# Nanobody mutations at the helix and strand surface of a recombinase

The surface this nanobody covers is made of helices and neighboring β-strands, with charged side chains set around a group of hydrophobic ones. It belongs to the target, a recombinase family protein from Eubacteriales.

Target sequence: MEQRRGAWIYCAIDAPDDTHDTLKEQFKQLIDYADQMELEVVGSSSDVGAKPLWERNGFRQFVNQVQKGSVKVLLIMNRNCLSRSSMQLARVQILQESHGVRVYSPMEGEIGFSH

Starting nanobody: QVQLVESGGGLVQAGGSLRLSCAASGSIDLVLKWGWYRQAPGKQRELVAAILNSGRTKYADSVKGRFTISRDNAKNTVYLQMNSLKPGDTAVYYCNLEPISFGLRETYWGQGTQVTVSS

Predicted complex (target, then binder):
């Protein structure tokens, strides 16, 4: 039998706090998306604020699970949940290539980080 | 912390019906999955039915058309209506709840309730 791919749900906003429950709303939509894609949700995390990705506690939880081999898919609402920095996105691309991790969004489909 | 209390099991003749209930105590807001698994003697625990956060339901092929899962949010309870019961449905039925929360996925189990279907 084919085993479902392990997925991590990552919710993020640039604002310093979540006064409008945006993180909870992202979580709800991404849970439904994971079910539609027949993914196994391993866990989830969130961040607020515009820190570099590897300084974010929630993003680091995702990276940790990728390094352990339990997560092969990242689910985000859109690419702005990650970073606008080309340097940070290049680091994401390296993570994808070295661990076979794919990134999907219900709004954008599969997200690529090309050269 | 969540506790799950199952009820409604028992002995029933083939072709009969039972309704299982699972009441959750504690504070829950949203759930990833809430439903029922079963385990017959000498067999692996298997999914019977689940209701997802969206309201979408999932059923094992062996129970489709005969079992119906539903949720009453006001009573914080999920129900499994089991019709046209067969001896092969005999098992301990376990309530299973997976809440929506950040972090690693959590799962909660009830104590189990016996369903016995006689021929």
């Amino acid at each position: 039998m084919e085993q479902r791919r392990g997925a991590w749900i990552y919710c993020a906003i640039d604002a310093p706090d979540d006064t409008h429950d945006t993180l909870k709303e992202q979580f709800k939509q991404l849970i439904d998306y994971a079910d539609q894609m027949e993914l196994e949700v391993v866990g989830s995390s969130s961040d607020v604020g515009a820190k570099p990705l590897w300084e974010r506690n929630g993003f680091r939880q995702f990276v940790n699970q990728v390094q352990k081999g339990s997560v092969k898919v990242l689910l985000i609402m859109n690419r702005n949940c990650l970073s606008r920095s080309s340097m940070q996105l290049a680091r994401v691309q390296i993570l994808q290539e070295s661990h076979g991790v794919r990134v999907y969004s219900p709004m954008e489909g599969e997200i690529g980080f090309s050269h | 912390q969540v506790q799950l209390v199952e009820s409604g099991g028992g002995l029933v003749q083939a072709g009969g019906s039972l309704r299982l209930s699972c009441a959750a105590s504690g504070s829950i807001d949203l759930v990833l999955k809430w439903g029922w698994y079963r385990q017959a003697p000498g067999k692996q625990r298997e999914l019977v039915a689940a209701i997802l956060n969206s309201g979408r339901t999932k059923y094992a092929d062996s129970v489709k058309g005969r079992f119906t899962i539903s949720r009453d949010n006001a009573k914080n309870t999920v129900y499994l209506q089991m019709n046209s019961l067969k001896p092969g449905d005999t098992a301990v039925y376990y309530c299973n709840l997976e809440p929506i929360s950040f972090g690693l996925r959590e799962t909660y189990w009830g104590q189990g309730t016996q369903v016995t279907v006689s021929s």

All structures here are computational predictions, and every outcome is calculated from the modelled interface rather than measured. Each candidate adds a mutation to the running best, initially the starting nanobody, and is compared with it. Residues are numbered sequentially along each chain, without an antibody numbering scheme.

## CDR3 along the target strand

Q: What does G103S, in the binder's CDR3 loop, do to predicted binding?

A: Predicted binding is much weaker. The binder's Gly103 forms a backbone-to-backbone hydrogen bond with the target's Ser44, and with serine in its place the nanobody cannot be positioned reliably. Glycine has no side chain and adopts backbone angles that other residues resist, so either crowding or strain could be responsible.

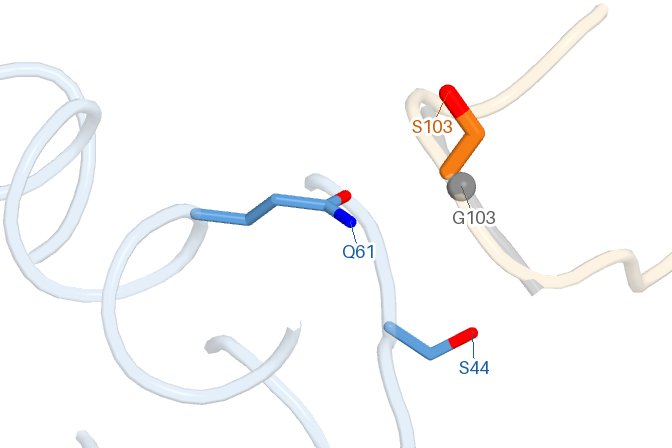
G103S with target Ser44 and Gln61, showing the old side chain in gray, the new one in orange and target residues in blue. The close-ups each come from a single predicted structure, whose polar contacts are dashed; a bond that most other predictions lack is treated as absent in the text.

Q: How does L104S, at the next CDR3 position, fare?

A: It is strongly disfavored by the calculation. The binder's Leu104 rests against the target's Trp8, whereas the serine candidate yields no dependable model of the complex. A small polar group is probably a poor substitute for leucine against an aromatic ring.

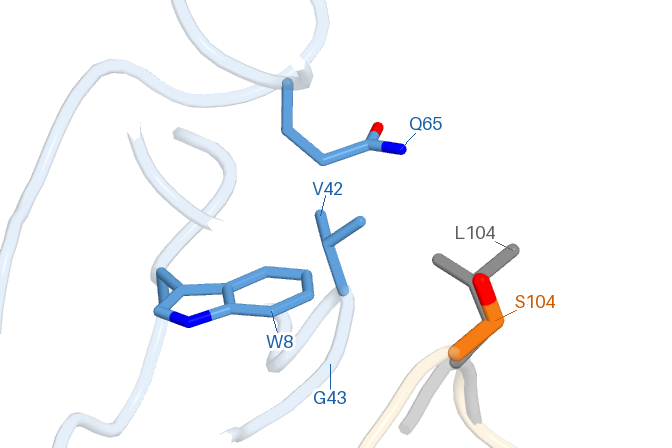
L104S with target Trp8, Val42, Gly43 and Gln65.

## CDR2 beside the helix

Q: What follows from N53Q in CDR2?

A: Predicted binding is essentially unchanged. The binder's Asn53 only grazes the target's Lys28 and Asp32, and glutamine keeps just a faint contact with Lys28. The longer amide appears to find no useful partner.

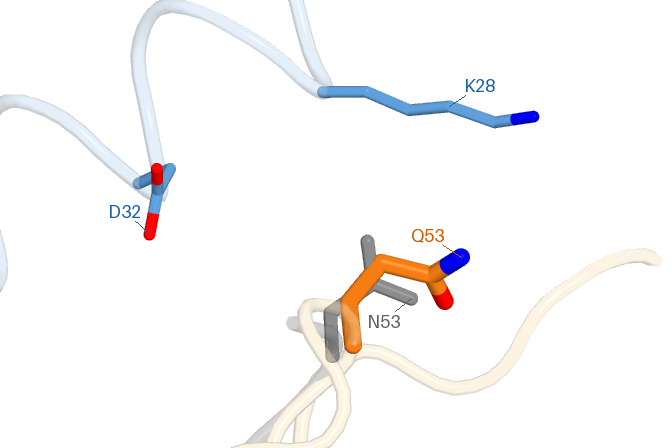
N53Q with target Lys28 and Asp32.

Q: How does the calculation treat S54E, also in CDR2?

A: The candidate comes out about level with the running best. The binder's Ser54 lightly brushes the target's Asp32, and glutamate puts a second negative charge near that residue. The binder's Lys58 loses both its salt bridge to target Asp35 and its proximity to the like-charged Arg4, while binder Phe102 and Arg105 gain packing against target Leu23 and Val41, respectively. These changes may offset one another.

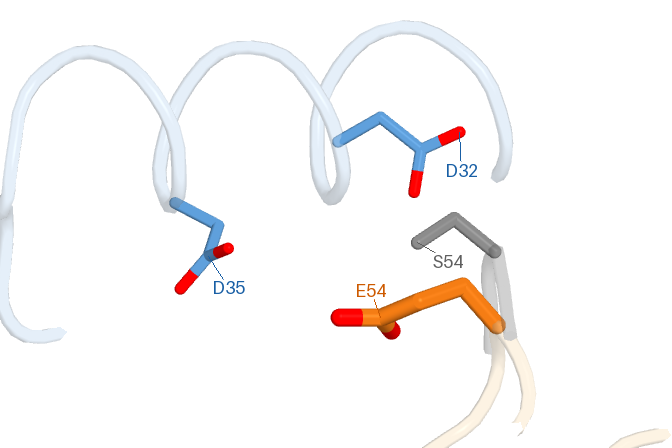
S54E with target Asp32 and Asp35.

## CDR3 at the target's loop and strands

Q: What is expected of R105Y in CDR3?

A: It is expected to reduce affinity sharply. The binder's Arg105 makes a salt bridge with target Glu40, a hydrogen bond to the backbone of Val41 and a backbone pairing with Val42. With tyrosine, the prediction settles on no trustworthy arrangement. Loss of the positive charge is a plausible cause, although the bulky ring may also fit badly.

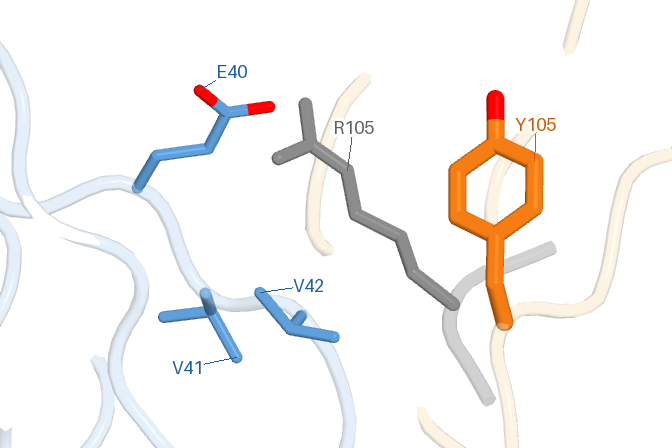
R105Y with target Glu40, Val41 and Val42.

Q: Where does L104I, which exchanges a CDR3 leucine for its isomer, place the candidate?

A: It comes out behind in the prediction. Leucine lies against the target's Trp8, but the isoleucine complex is too uncertain for contacts to be assigned. The setback is smaller than with serine, suggesting that hydrophobicity helps and that side-chain shape matters too.

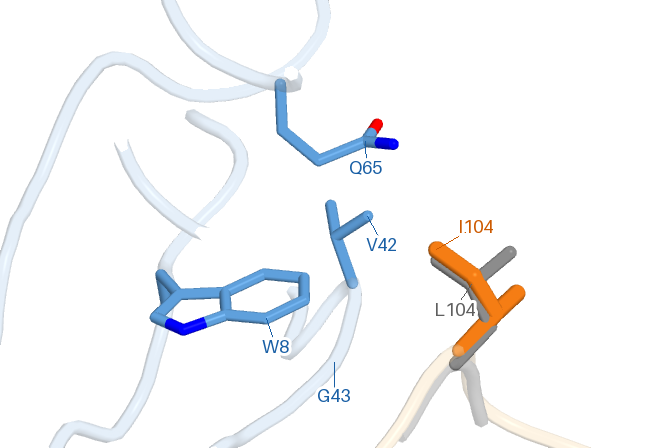
L104I with target Trp8, Val42, Gly43 and Gln65.

Q: What happens with G103N in CDR3?

A: The mutation is predicted to impair binding severely. Where glycine pairs with the backbone of target Ser44, asparagine leaves the binding mode unresolved. Asparagine can often adopt glycine-like backbone angles, so this result hints that space is a constraint.

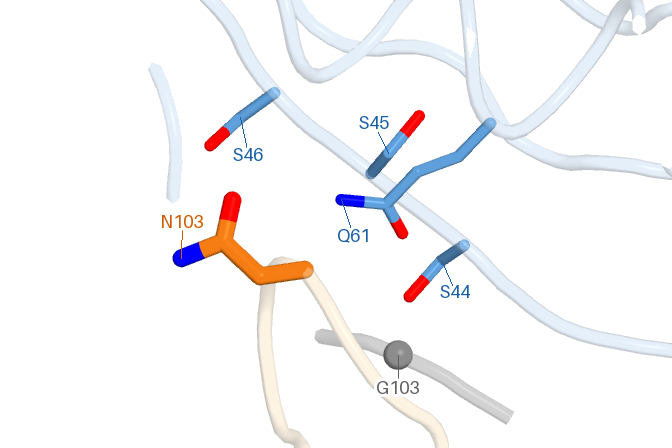
G103N with target Ser44, Ser45, Ser46 and Gln61.

## The CDR2 flank and the CDR3 backbone

Q: How does K58Y in CDR2 compare with the running best?

A: The calculation finds little difference. The binder's Lys58 forms a salt bridge with target Asp35 but also sits near the positive Arg4, whereas tyrosine makes no consistent contact with the target. Removing an attraction and a repulsion together may leave the balance intact.

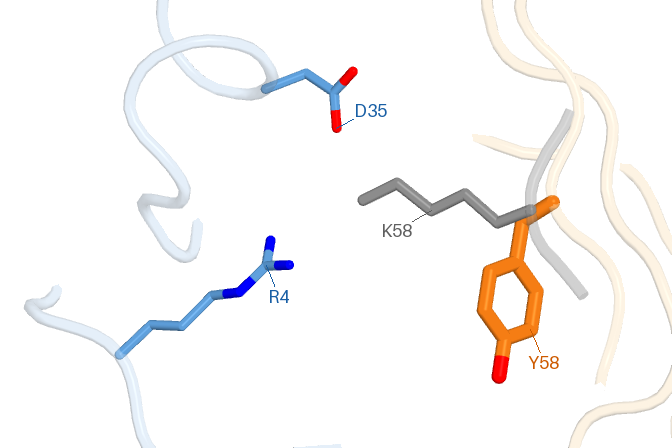
K58Y with target Arg4 and Asp35.

Q: What is the effect of G103T in CDR3?

A: Predicted binding is far weaker. No credible complex emerges to preserve glycine's hydrogen bond with target Ser44. Threonine, serine and asparagine all behave alike, which suggests that this stretch of the binder has little tolerance for a side chain.

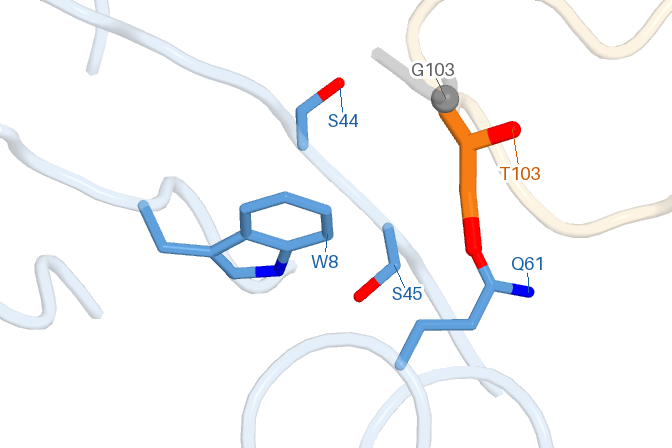
G103T with target Trp8, Ser44, Ser45 and Gln61.

Q: What comes of S54G, which removes a CDR2 side chain?

A: Expected affinity stays about the same. Serine's marginal contact with target Asp32 disappears, and glycine has no lasting partner. The binder's Leu32 gains packing against target Phe27, while its Lys58 loses contact with target Arg4 and Asp35. The serine hydroxyl seems to contribute little, and the starting nanobody remains the running best.

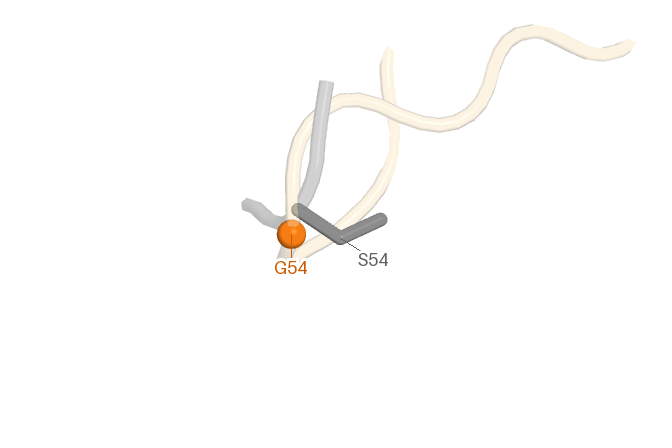
S54G with the old binder superimposed on the new pose and no target residue near enough to be drawn.

## CDR2 and the helix face

Q: How does L52Q in CDR2 affect the prediction?

A: The candidate comes out far ahead and becomes the running best, so Gln52 is carried forward. Both leucine and glutamine pack against the target's Asp35, but a polar amide is plausibly a better neighbor for a carboxylate than a hydrocarbon is.

The binder's CDR1 contacts also shift. Its Leu30 exchanges target Lys24 for Phe27 and Ile31, and its Leu32 moves from target Ile31 to Val41. Part of the gain may come from this new seating against hydrophobic residues.

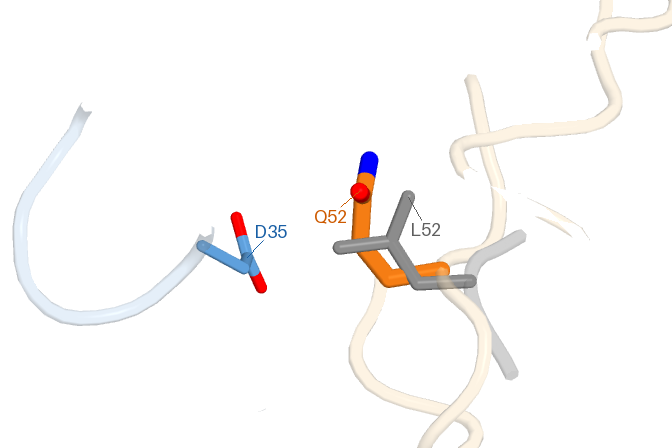
L52Q with target Asp35.

Q: With Gln52 in place, what does the adjacent mutation N53H do?

A: It is heavily disfavored by the calculation. In the running best, the binder's Asn53 packs against target Ile31, whereas histidine leans on Lys28. Binder Leu30 loses target Phe27 and Ile31, and binder Leu32 returns from Val41 to Ile31, though Arg105 of the binder picks up packing with Val41. The ring seems to undo much of the CDR1 arrangement that accompanies L52Q.

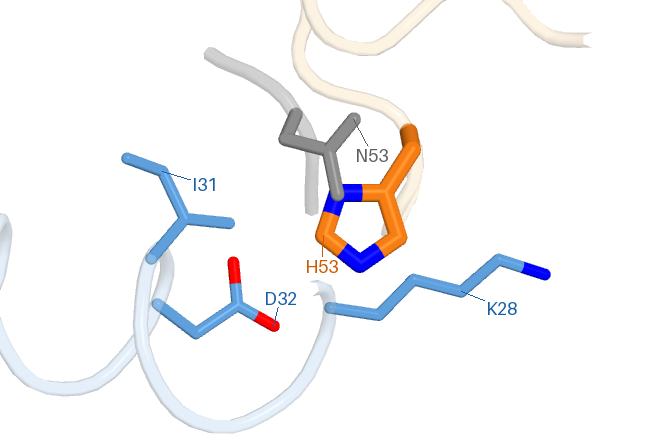
N53H with target Lys28, Ile31 and Asp32.

Q: How does S54L in CDR2 turn out?

A: A large drop in affinity is expected. Serine skims the target's Asp32, and leucine makes only glancing contact with Lys28 and Asp32, so the local contacts explain little. Elsewhere, binder Gln52 loses its packing with target Asp35, binder Leu30 loses Ile31, and binder Leu32 slips from Val41 back to Ile31.

A bulky hydrophobic group among these charges may unsettle the fit along the helix. The neutral results for glutamate and glycine come from the Leu52 background, so they are not strictly comparable.

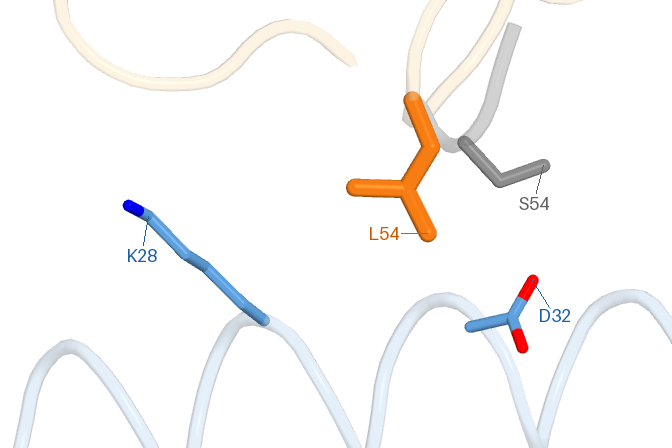
S54L with target Lys28 and Asp32.

## The strand pairing and the CDR1 edge

Q: What does G103S in CDR3 do now that the binder carries Gln52?

A: It again falls far behind in the prediction. Glycine still bonds to the backbone of target Ser44, and serine again prevents a reliable placement. The change in CDR2 evidently does not relieve the constraint on CDR3.

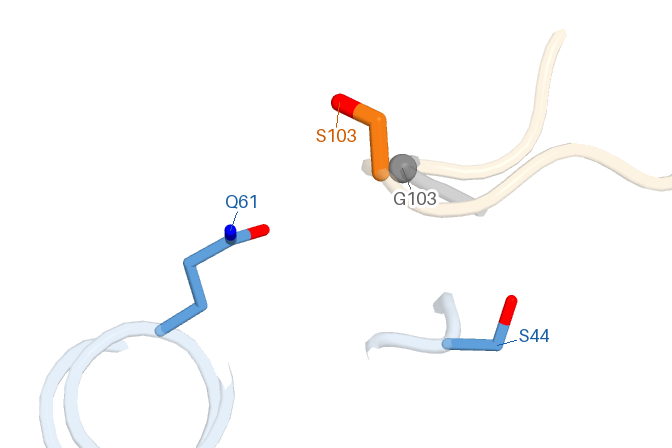
G103S in the Gln52 binder, with target Ser44 and Gln61.

Q: What results from D29E in CDR1?

A: Predicted binding hardly moves, and Asp29 is retained. Aspartate and glutamate both form a salt bridge with the target's Lys24. That flexible lysine can probably accommodate either length of acidic side chain.

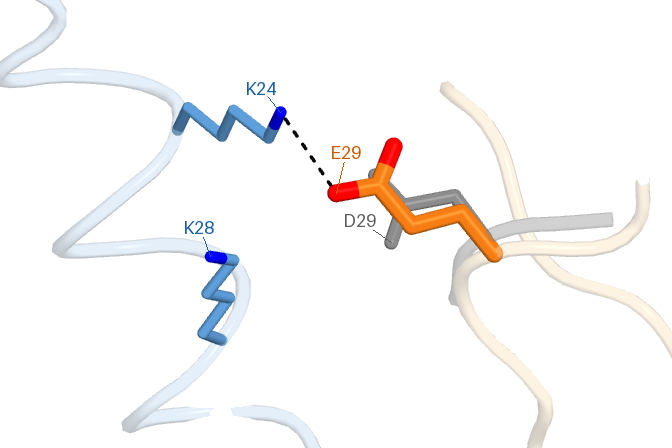
D29E with target Lys24 and Lys28.

## Around the target's Glu40, Asp35 and Trp8

Q: How does R105K in CDR3 fare?

A: It is predicted to improve binding, and Lys105 joins Gln52 in the running best. Lysine keeps the salt bridge with target Glu40 and the backbone pairing with Val42. It gives up arginine's packing against Glu40 and hydrogen bond to Val41, and the binder's Glu98 now lies near the like-charged Glu40.

These contacts do not explain the gain. Taken with the tyrosine result, the outcome does suggest that positive charge matters more here than arginine's additional interactions.

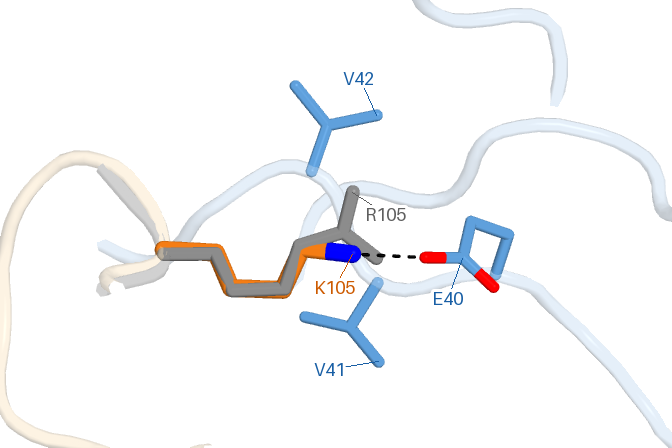
R105K with target Glu40, Val41 and Val42.

Q: What does the calculation make of Q52K in CDR2?

A: The mutation is favored, making the candidate with Lys52 and Lys105 the running best. Lysine packs against the target's Asp35 as glutamine does and adds a salt bridge to it, while the binder's Lys58 loses its own bridge to that residue. The progression from leucine through glutamine to lysine is consistent with an increasingly good match to an acidic partner.

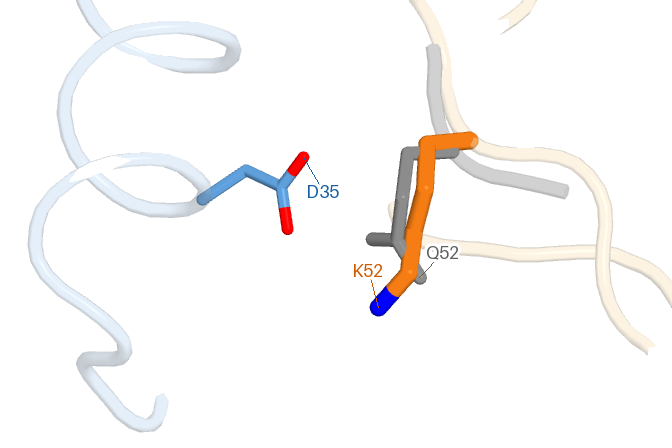
Q52K with target Asp35.

Q: What is the outcome of L104V in CDR3?

A: Predicted binding is weaker, so Leu104 stays. In the running best, leucine reaches both Trp8 and Gln65 of the target, while the shorter valine reaches only Trp8. The binder's Lys105 gains a hydrogen bond to the backbone of target Val41 and packing with Val41 and Val42, apparently without making up the difference. Valine and isoleucine both branch next to the backbone, which may suit this site less well than leucine's more distant branch.

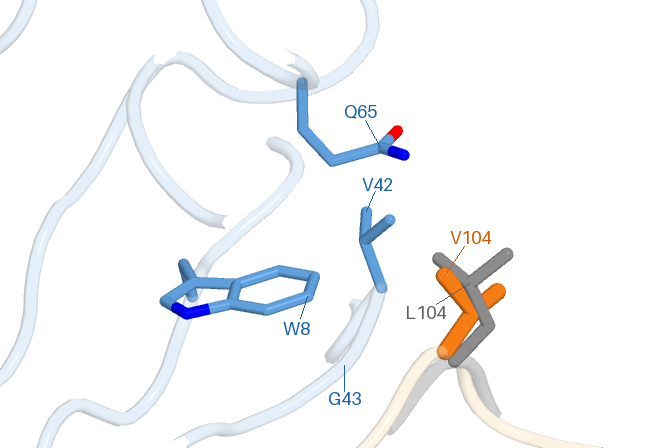
L104V with target Trp8, Val42, Gly43 and Gln65.

## The whole interface

The best design overall is L52K/R105K relative to the starting nanobody, with position 52 reached by way of glutamine. Its predicted binding is much stronger than that of the start, and its interface is modelled with confidence.

Final nanobody: QVQLVESGGGLVQAGGSLRLSCAASGSIDLVLKWGWYRQAPGKQRELVAAIKNSGRTKYADSVKGRFTISRDNAKNTVYLQMNSLKPGDTAVYYCNLEPISFGLKETYWGQGTQVTVSS

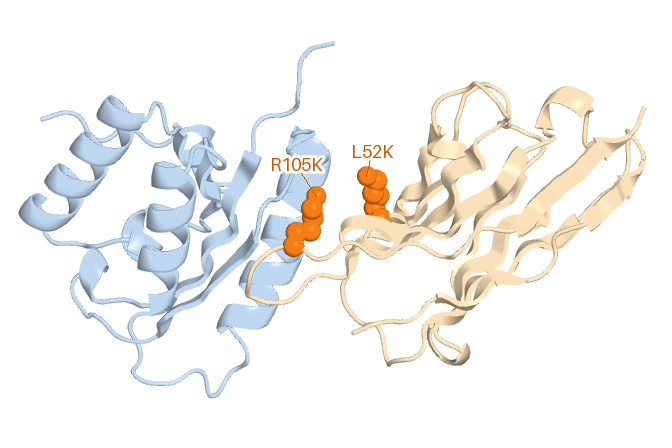
The final complex, with the target in pale blue, the binder in pale orange and the L52K/R105K side chains as orange spheres.

The predictions favor a binder whose CDR3 lies closely along the target's strand. Binder Ser101 and Gly103 hydrogen-bond to target Ser44, binder Phe102 packs among Cys11, Phe27 and Ser44 to Ser46, and binder Ile100 covers Phe27 and Ile31. Positions 100 to 102 are untested, so their importance is inferred from contacts alone. Among the residues tried, the calculation prefers glycine at 103, leucine at 104 against target Trp8 and Gln65, and a positive side chain at 105, especially lysine, opposite target Glu40.

Along the helix, the predictions favor lysine at binder position 52, which joins the binder's Arg56 in pairing with target Asp35. The preferred model also has binder Asn53 against target Ile31, binder Leu30 against Phe27, Lys28 and Ile31, and binder Leu32 against Val41. Either acidic residue serves at binder position 29, opposite target Lys24.

The binder changes to avoid, according to the calculation, are a side chain at 103, serine or a β-branched residue at 104, and tyrosine at 105. Histidine at 53 and leucine at 54 are also strongly disfavored, at least alongside Gln52.